# Nanobody mutations at the surface of a Bullifex mannose-6-phosphate isomerase

The surface this nanobody covers on mannose-6-phosphate isomerase from Bullifex spans a helix near the N terminus, a tyrosine-bearing loop and a largely hydrophobic patch of strands. The structures are modeled rather than measured, so every effect on binding is a prediction.

Target sequence: MVVDELKNIQKYEAILPALKDYKSYLYSECEDMNAFHSDSKKSTLIISKEGSCKLATTWREVKNSRDTTAVIILKEGEFALFLPGEKYLTKNCGKTIKFVLE

Starting nanobody: QVQLAESGGGLVQPGGSLRLSCSASGGIFNFGYMGWYRQAPGKQRELVASILNLGIDITNYADSVKGRFTISRDNVEKRVYLEMNNLKPEDTAVYYCNAVRGDTDYWGQGTQVTVSS

The two are predicted to dock like this:
Amino acid sequence: MVVDELKNIQKYEAILPALKDYKSYLYSECEDMNAFHSDSKKSTLIISKEGSCKLATTWREVKNSRDTTAVIILKEGEFALFLPGEKYLTKNCGKTIKFVLE
Amino acid sequence: QVQLAESGGGLVQPGGSLRLSCSASGGIFNFGYMGWYRQAPGKQRELVASILNLGIDITNYADSVKGRFTISRDNVEKRVYLEMNNLKPEDTAVYYCNAVRGDTDYWGQGTQVTVSS
Repeated sequence: MVVDELKNIQKYEAILPALKDYKSYLYSECEDMNAFHSDSKKSTLIISKEGSCKLATTWREVKNSRDTTAVIILKEGEFALFLPGEKYLTKNCGKTIKFVLE
Repeated sequence: QVQLAESGGGLVQPGGSLRLSCSASGGIFNFGYMGWYRQAPGKQRELVASILNLGIDITNYADSVKGRFTISRDNVEKRVYLEMNNLKPEDTAVYYCNAVRGDTDYWGQGTQVTVSS
């Protein structure tokens, strides 16, 4: 998971080639989620336009087989990038848009 | 080779309107993130508005200008605009057009906006 300000988004072109082209991508407004989601093939880009959005991600620690959860507040004017296979959950979001990118 | 040029600044009375324009050359306009910053004397440069194109335009505004300023872009004319309405004396500053590609920021020379009675 990457979190940064929108002004810095072009620095991530190496890990998200979709940023090099201005194509129409599938997008939707973020809603409260009941379970973690991941996409096995596509990246998920979440942009906070107004207010904030509570984001969670989770992964399994190999050494003790425990699930670890990190929670952050995505601030207005920030984005979060979830690579393929990374899990995310959104709650209590303001005007927040999700893009599914290749 | 990349150049940004601002225009449209000037002197205006409180409550007035101005439209700033930024032209881009050298291919920079094909990339997603552009913005407007401003700097008043003795203050740090601050973000006013930004626009990111991912098939739709994602705009963001400083709290101080929300509801009064509108950023837009024209891909045919290769320009970014800042429509400024209901101007206040505290909006007085040099306004800079900004574009970002990778790790590189590009800046115009700035255009003066003065709001005074």

Numbering is sequential along each chain and follows no antibody scheme. Initially, the binder's CDR1 sets Tyr33 against target Leu6 and Lys7, and Asn30 against target Tyr22. In CDR2, Leu52 meets target Ile9, while Leu54, Ile56 and Ile58 gather around target Phe99. Framework Lys66 forms a salt bridge with target Glu76. Each design mutates the incumbent, the best binder so far.

Design 1. As a variant of the starting nanobody, Gly32Arg/Gly55Asp/Thr104Asn is predicted to be a much stronger binder. Both glycines only graze the target. In CDR1, Arg32 now lies along target Gln10, Leu19 and Tyr22, makes a backbone hydrogen bond with Gln10, and hydrogen-bonds to the backbone of Ala18 and Leu19. Arginine plausibly fits because its long stem buries surface while its tip donates bonds to carbonyls. In CDR2, Asp55 settles against target Ser24 and Tyr27, whereas CDR3 position 104 still makes no lasting contact. Elsewhere, binder Asn30 gains a backbone hydrogen bond to target Gln10, Asn60 bonds to the backbone of target Lys49, and Ile58 reaches target Ile97. The mutations are not tested singly, and all three enter the new incumbent.

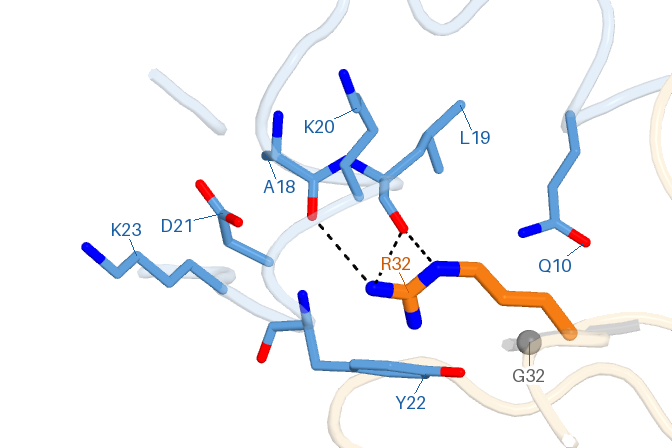
Gly32Arg near target Gln10, Ala18, Leu19 and Tyr22, with the old side chain gray, the new one orange and target residues blue. Throughout, dashed lines are the polar contacts of just the one model drawn; some don't hold up in repeat predictions, and the text doesn't count them.

Design 2. For this binder, Tyr33Leu/Arg101Val/Gly102Tyr greatly hinders predicted binding. In the incumbent, Tyr33 covers target Leu6 and Lys7, and CDR3 Arg101 rests on target Gln10 and pairs with Glu13. Valine cannot form that salt bridge, and tyrosine adds bulk where Gly102 skims target Gln10 and Lys11. The variant has no reliable placement and is discarded.

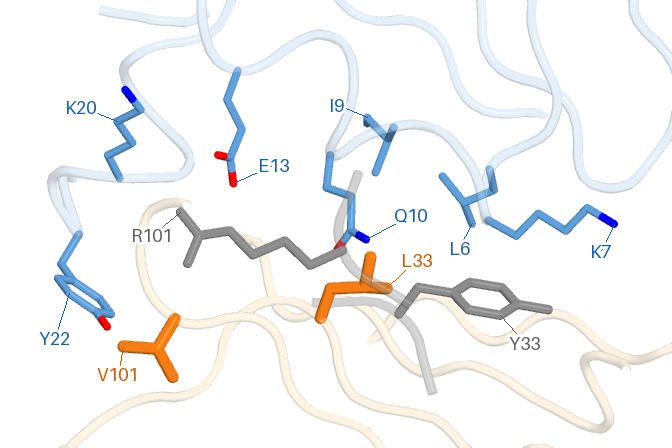
Tyr33Leu and Arg101Val near target Leu6, Lys7, Gln10 and Glu13.

Design 3. Against the target, the Arg32Gly/Asp55Ala/Asp103Gly variant is predicted to perform far worse than the incumbent. It removes the Arg32 side chain, shortens residue 55 beside target Ser24 and Tyr27, and gives up the salt bridge from CDR3 Asp103 to target Lys11. Any of these could explain why no dependable complex emerges.

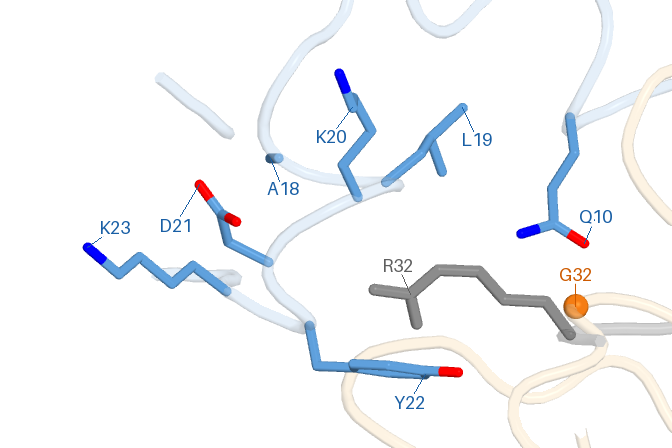
Arg32Gly, overlaid on the earlier pose, near target Gln10, Leu19 and Tyr22.

Design 4. As a variant of the incumbent, Leu54Glu/Asp55Gln/Ile58Tyr is a much weaker binder in the model. Leu54 and Ile58 both touch target Phe99, and Ile58 also meets Ile47, Lys49 and Ile97. A charge and a large ring probably suit this oily patch poorly, and glutamine lengthens residue 55, but the pose is too uncertain to confirm a cause.

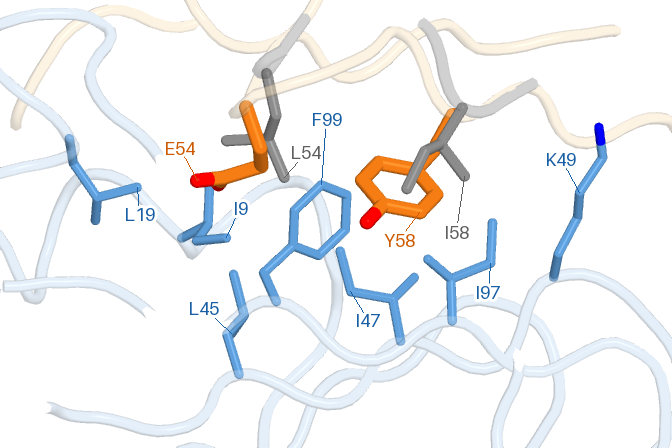
Ile58Tyr and Leu54Glu, overlaid on the earlier pose, near target Ile47, Lys49, Ile97 and Phe99.

Design 5. Asn30Val/Leu52Ile/Asp103Glu sharply hinders predicted binding. The changes look mild: residue 30 bonds to target Gln10 through backbone, isoleucine stays hydrophobic beside target Ile9, and glutamate keeps the charge facing target Lys11. Branching close to the backbone at 30 or 52 may strain the loops, though the contacts do not explain the loss of a credible pose.

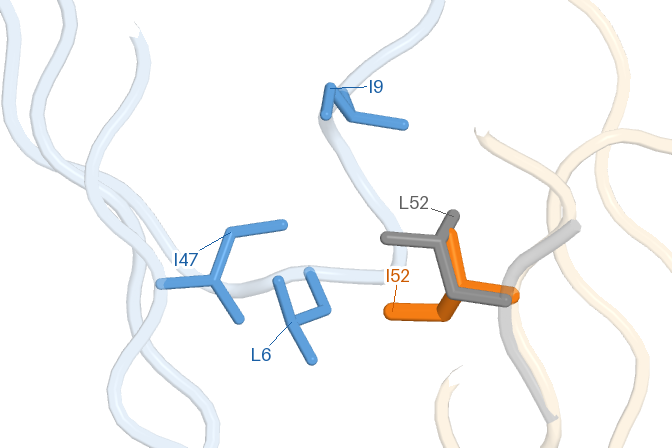
Leu52Ile, overlaid on the earlier pose, near target Leu6, Ile9 and Ile47.

Design 6. The Arg32Glu/Leu54Met/Arg101Lys variant is expected to perform far worse than the incumbent. Glutamate cannot donate the hydrogen bonds that Arg32 offers the target backbone, a likely reason that the binder finds no settled position. The gentler changes, beside target Phe99 and Glu13 respectively, cannot be judged separately.

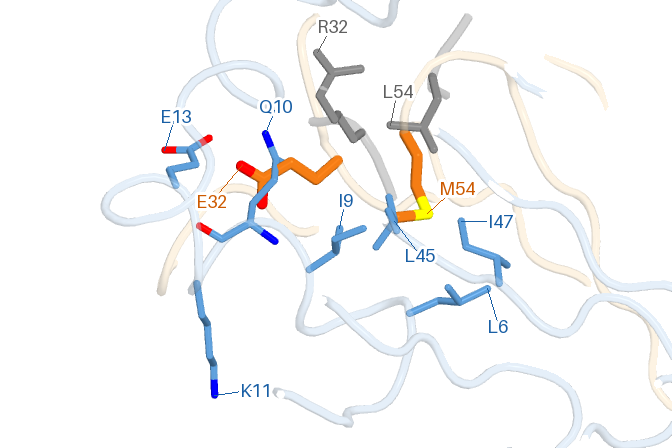
Leu54Met and Arg32Glu, overlaid on the earlier pose, with target Ile9, Gln10, Leu45 and Ile47.

Design 7. Arg32Gly/Asp55Gly/Asp103Asn is computed to be a much weaker binder than the incumbent. The pose shifts: Gly32 has no stable contact, Gly55 only brushes the target loop from Lys23 to Tyr25, and Asn103 trades the salt bridge with target Lys11 for a glancing contact with Glu13. Binder Tyr33 moves from target Leu6 to Ile9, Asn30 loses its bond to target Gln10, and Ile58 leaves target Ile97. New contacts from binder Leu47 to target Lys7 and Asn53 to target Tyr22 do not compensate. Since Asn104 remains, the result suggests that residue 32, 55 or both drive the earlier gain, although the change at 103 clouds the comparison.

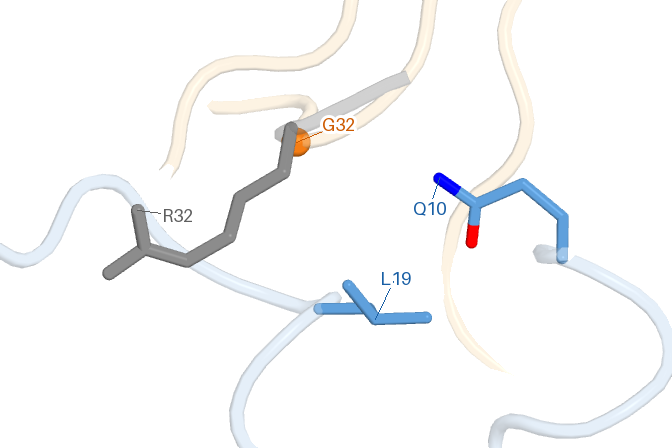
Arg32Gly near target Gln10 and Leu19, with the earlier binder overlaid on the new pose.

Design 8. For this binder, Arg32Gly/Asp55Pro/Gly102Asn severely hinders modeled binding. The arginine's hold on target Gln10, Leu19 and Tyr22 is again removed, proline restricts the CDR2 backbone beside target Ser24, and asparagine enlarges residue 102. The resulting placement is unreliable.

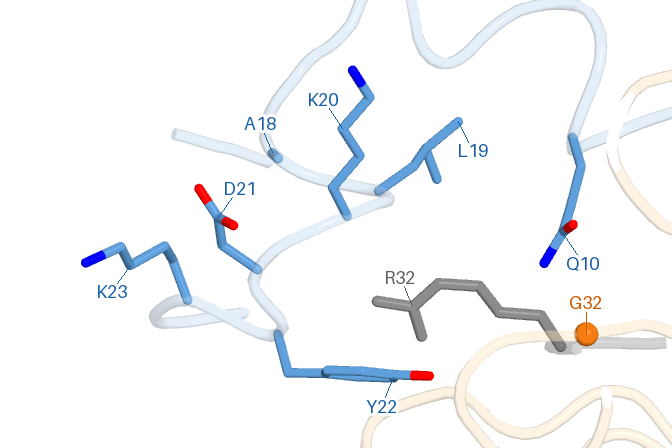
Arg32Gly with target Gln10, Ala18, Leu19 and Tyr22.

Design 9. Against the target, Asn30Arg/Arg32Glu/Leu54Asp is predicted to fare far worse than the incumbent. An arginine at 30, near target Gln10, does not rescue the charge reversal at 32. Aspartate also replaces a hydrophobic partner of target Phe99 with a group that is costly to bury, and no trustworthy pose remains.

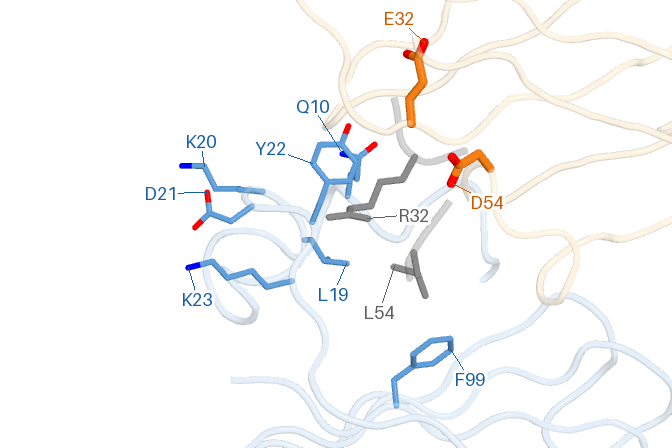
Arg32Glu and Leu54Asp, overlaid on the earlier pose, with target Gln10, Leu19, Tyr22 and Phe99.

Design 10. As a variant of the incumbent, Phe31Tyr/Leu54Phe/Gly102Ser is a much weaker predicted binder. Phe31 only skims target Gln10 and Tyr22, and Gly102 is similarly peripheral. Phenylalanine keeps position 54 hydrophobic, so shape may also matter beside target Phe99, but the model cannot place the variant well enough to tell.

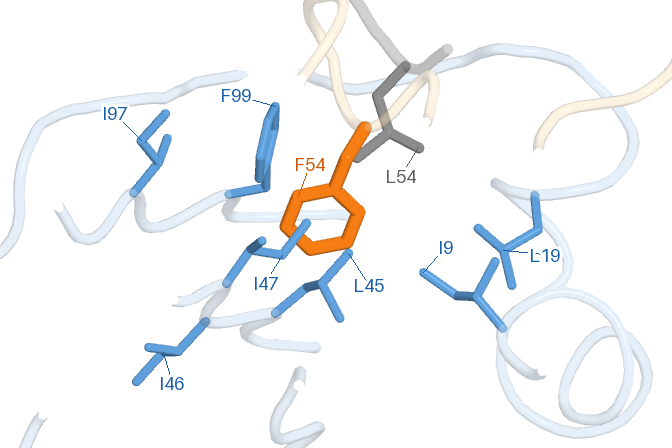
Leu54Phe, overlaid on the earlier pose, near target Leu45, Ile47, Ile97 and Phe99.

Design 11. Phe29Leu/Phe31Leu/Gly102Ala greatly hinders computed binding. Phe29 makes only faint contact with target Tyr22, and the other two sites are equally marginal, so direct contacts do not explain the undefined pose. Phe31 or Gly102 may instead support the shape of its loop.

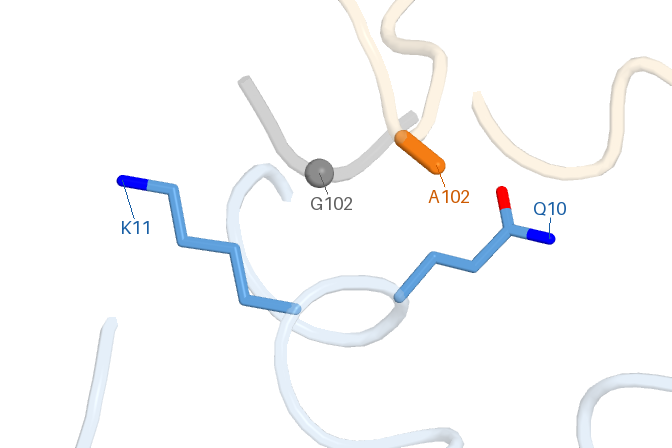
Gly102Ala, overlaid on the earlier pose, near target Gln10 and Lys11.

Design 12. Against the target, the Phe29Ser/Asn30Ala/Val100Ala variant is predicted to perform better than the incumbent. Ser29 replaces a faint contact with a backbone hydrogen bond to target Tyr22, and Ala30 keeps the backbone bond to target Gln10. In CDR3, Ala100 sits against target Lys7, which valine only grazes. Binder Asp105 gains a salt bridge to that lysine as Asp103 loses its bridge to target Lys11. Smaller side chains may let the loops approach more closely, though no single mutation can be credited. This design becomes the incumbent.

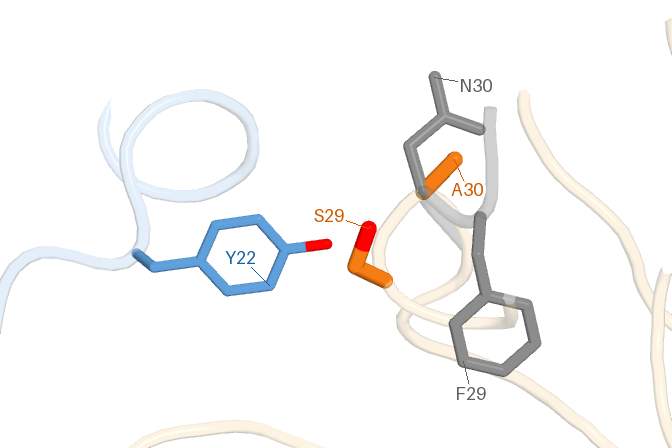
Asn30Ala and Phe29Ser near target Tyr22.

Design 13. Leu52Ile/Asp55Ser/Thr59Ser is expected to bind much more weakly than the new incumbent. There, Asp55 hydrogen-bonds to the backbone of target Tyr25 as well as touching Ser24 and Tyr27, and serine may be too short to do so. Isoleucine again reshapes the partner of target Ile9, while Thr59 has little contact with target Lys49 to lose. No convincing complex results.

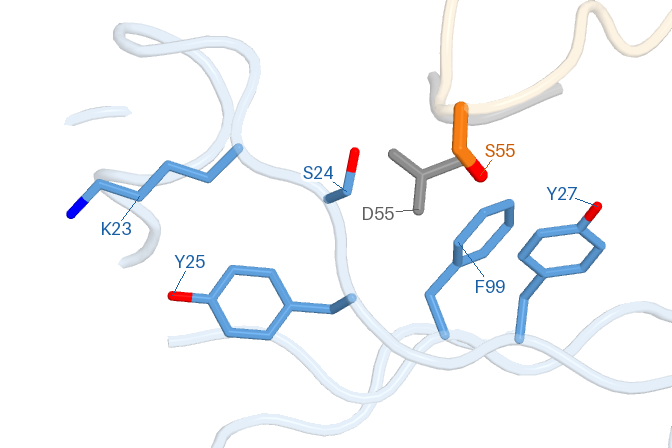
Asp55Ser, overlaid on the earlier pose, near target Ser24, Tyr25 and Tyr27.

Design 14. For this binder, Ala30Phe/Thr59Glu/Ala100Tyr strongly hinders predicted binding. Tyr100 extends the contact at target Lys7 to Asn8 and Lys11, hydrogen-bonding to the latter, and binder Asp103 regains its salt bridge. However, Phe30 loses the backbone bond to target Gln10, Arg32 loses its bond to target Ala18, and Glu59 still only brushes target Lys49. The added bulk appears to unseat CDR1, outweighing the new CDR3 contacts.

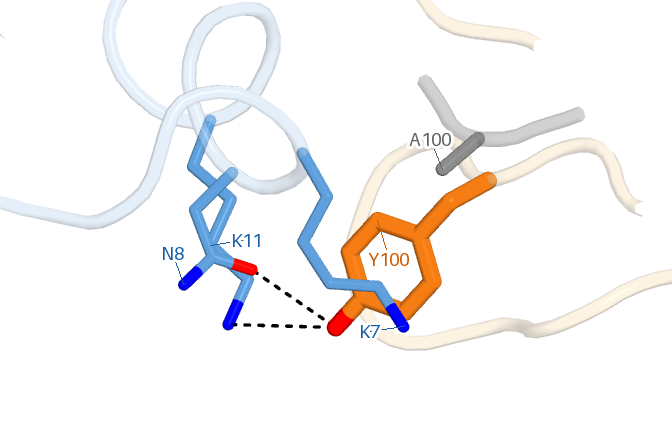
Ala100Tyr near target Lys7, Asn8 and Lys11.

Design 15. The Tyr33Gln/Asp55Asn/Gly102Gln variant performs far worse than the incumbent in the model. It removes the ring covering target Leu6 and Lys7, neutralizes the group bonded to the backbone of target Tyr25, and enlarges residue 102. Without a clear pose, these effects cannot be separated.

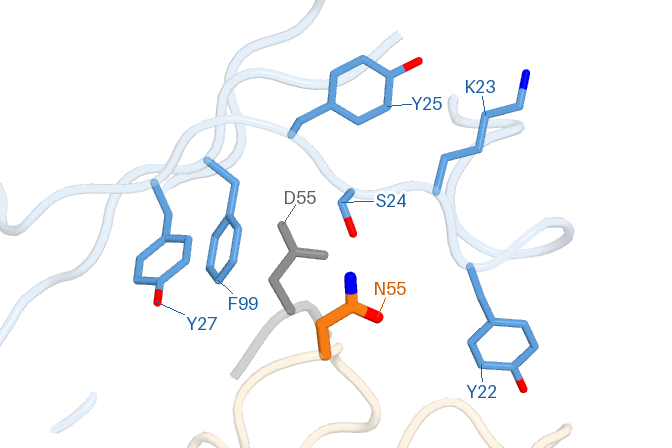
Asp55Asn, overlaid on the earlier pose, near target Ser24, Tyr25 and Tyr27.

Design 16. As a variant of the incumbent, Tyr33Asn/Ile58Val/Asp103Phe is predicted to be a much weaker binder. Asp103 now hardly meets target Lys11, so the likelier causes are the smaller side chains at 33, against target Leu6 and Lys7, and at 58, against the strand patch. The binder's position is again unresolved.

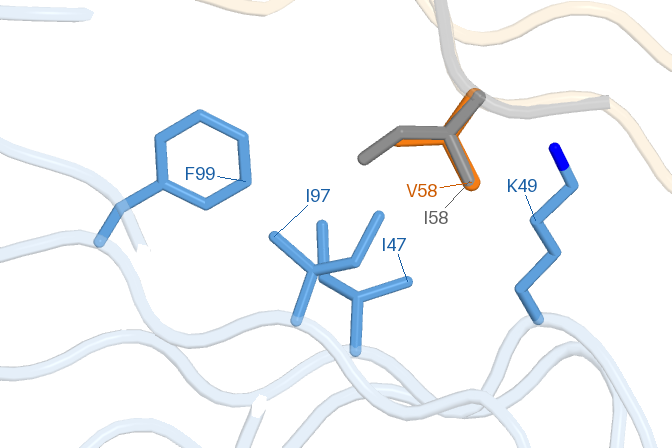
Ile58Val, overlaid on the earlier pose, near target Ile47, Lys49, Ile97 and Phe99.

Design 17. Arg32Ser/Asp55Asn/Asp105Phe heavily hinders modeled binding. Serine lacks the arginine's reach toward target Ala18 and Leu19, asparagine removes the charge beside target Tyr25, and phenylalanine cannot form the salt bridge with target Lys7. These polar losses probably account for the uncertain placement.

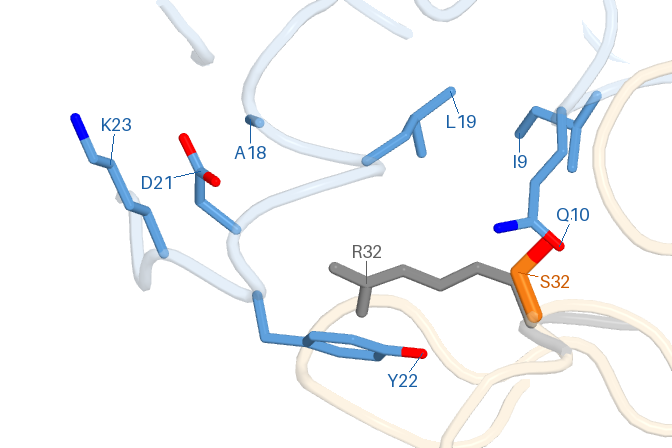
Arg32Ser, overlaid on the earlier pose, near target Gln10, Ala18, Leu19 and Tyr22.

Design 18. Against the target, Tyr33Gln/Leu54Pro/Asp55Asn is computed to perform far worse than the incumbent. It repeats two mutations from design 15 and replaces the leucine on target Phe99 with a proline that may distort CDR2. No reliable pose is found.

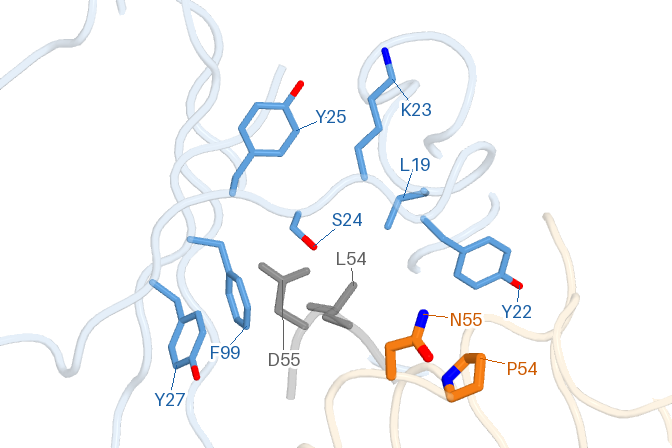
Asp55Asn and Leu54Pro, overlaid on the earlier pose, near target Ser24, Tyr25, Tyr27 and Phe99.

The best overall is design 12, which carries Phe29Ser/Asn30Ala/Gly32Arg/Gly55Asp/Val100Ala/Thr104Asn. It is predicted to bind far better than the starting nanobody, with moderate confidence in its interface.

Final nanobody: QVQLAESGGGLVQPGGSLRLSCSASGGISAFRYMGWYRQAPGKQRELVASILNLDIDITNYADSVKGRFTISRDNVEKRVYLEMNNLKPEDTAVYYCNAARGDNDYWGQGTQVTVSS

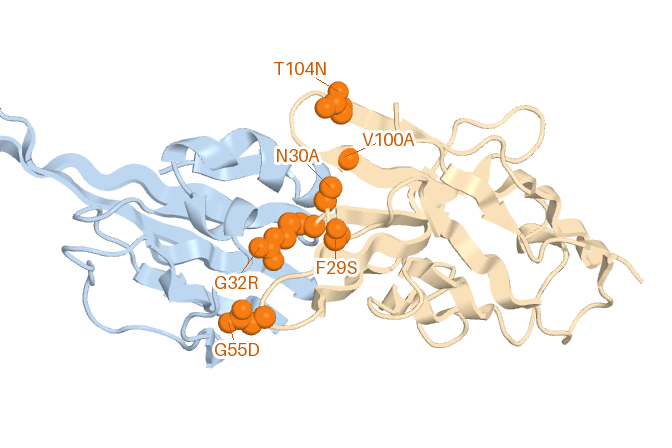
The whole final complex, with the target pale blue, the binder pale orange and side chains that differ from the start as orange spheres.

On this target, the predictions favor a long hydrogen-bond donor, arginine, at binder position 32 to reach the backbone of target Ala18 and Leu19, and aspartate at 55 against target Ser24, Tyr25 and Tyr27. They favor keeping Tyr33 over target Leu6 and Lys7, Leu52 on target Ile9, and aliphatic Leu54, Ile56 and Ile58 around target Phe99. Small residues at 29, 30 and 100 accompany close contact with target Tyr22, Gln10 and Lys7. Binder Arg101, Asp105 and Lys66 complement target Glu13, Lys7 and Glu76, respectively, although binder Asp63 leaves an untested like-charge pairing with Glu76.

The predictions disfavor shortening residue 32 or reversing its charge, replacing Asp55, losing the ring at 33, placing charge or aromatic bulk on the strand patch, putting large rings at 30 and 100, and enlarging Gly102. Because every design combines mutations, these preferences are inferences from groups of changes.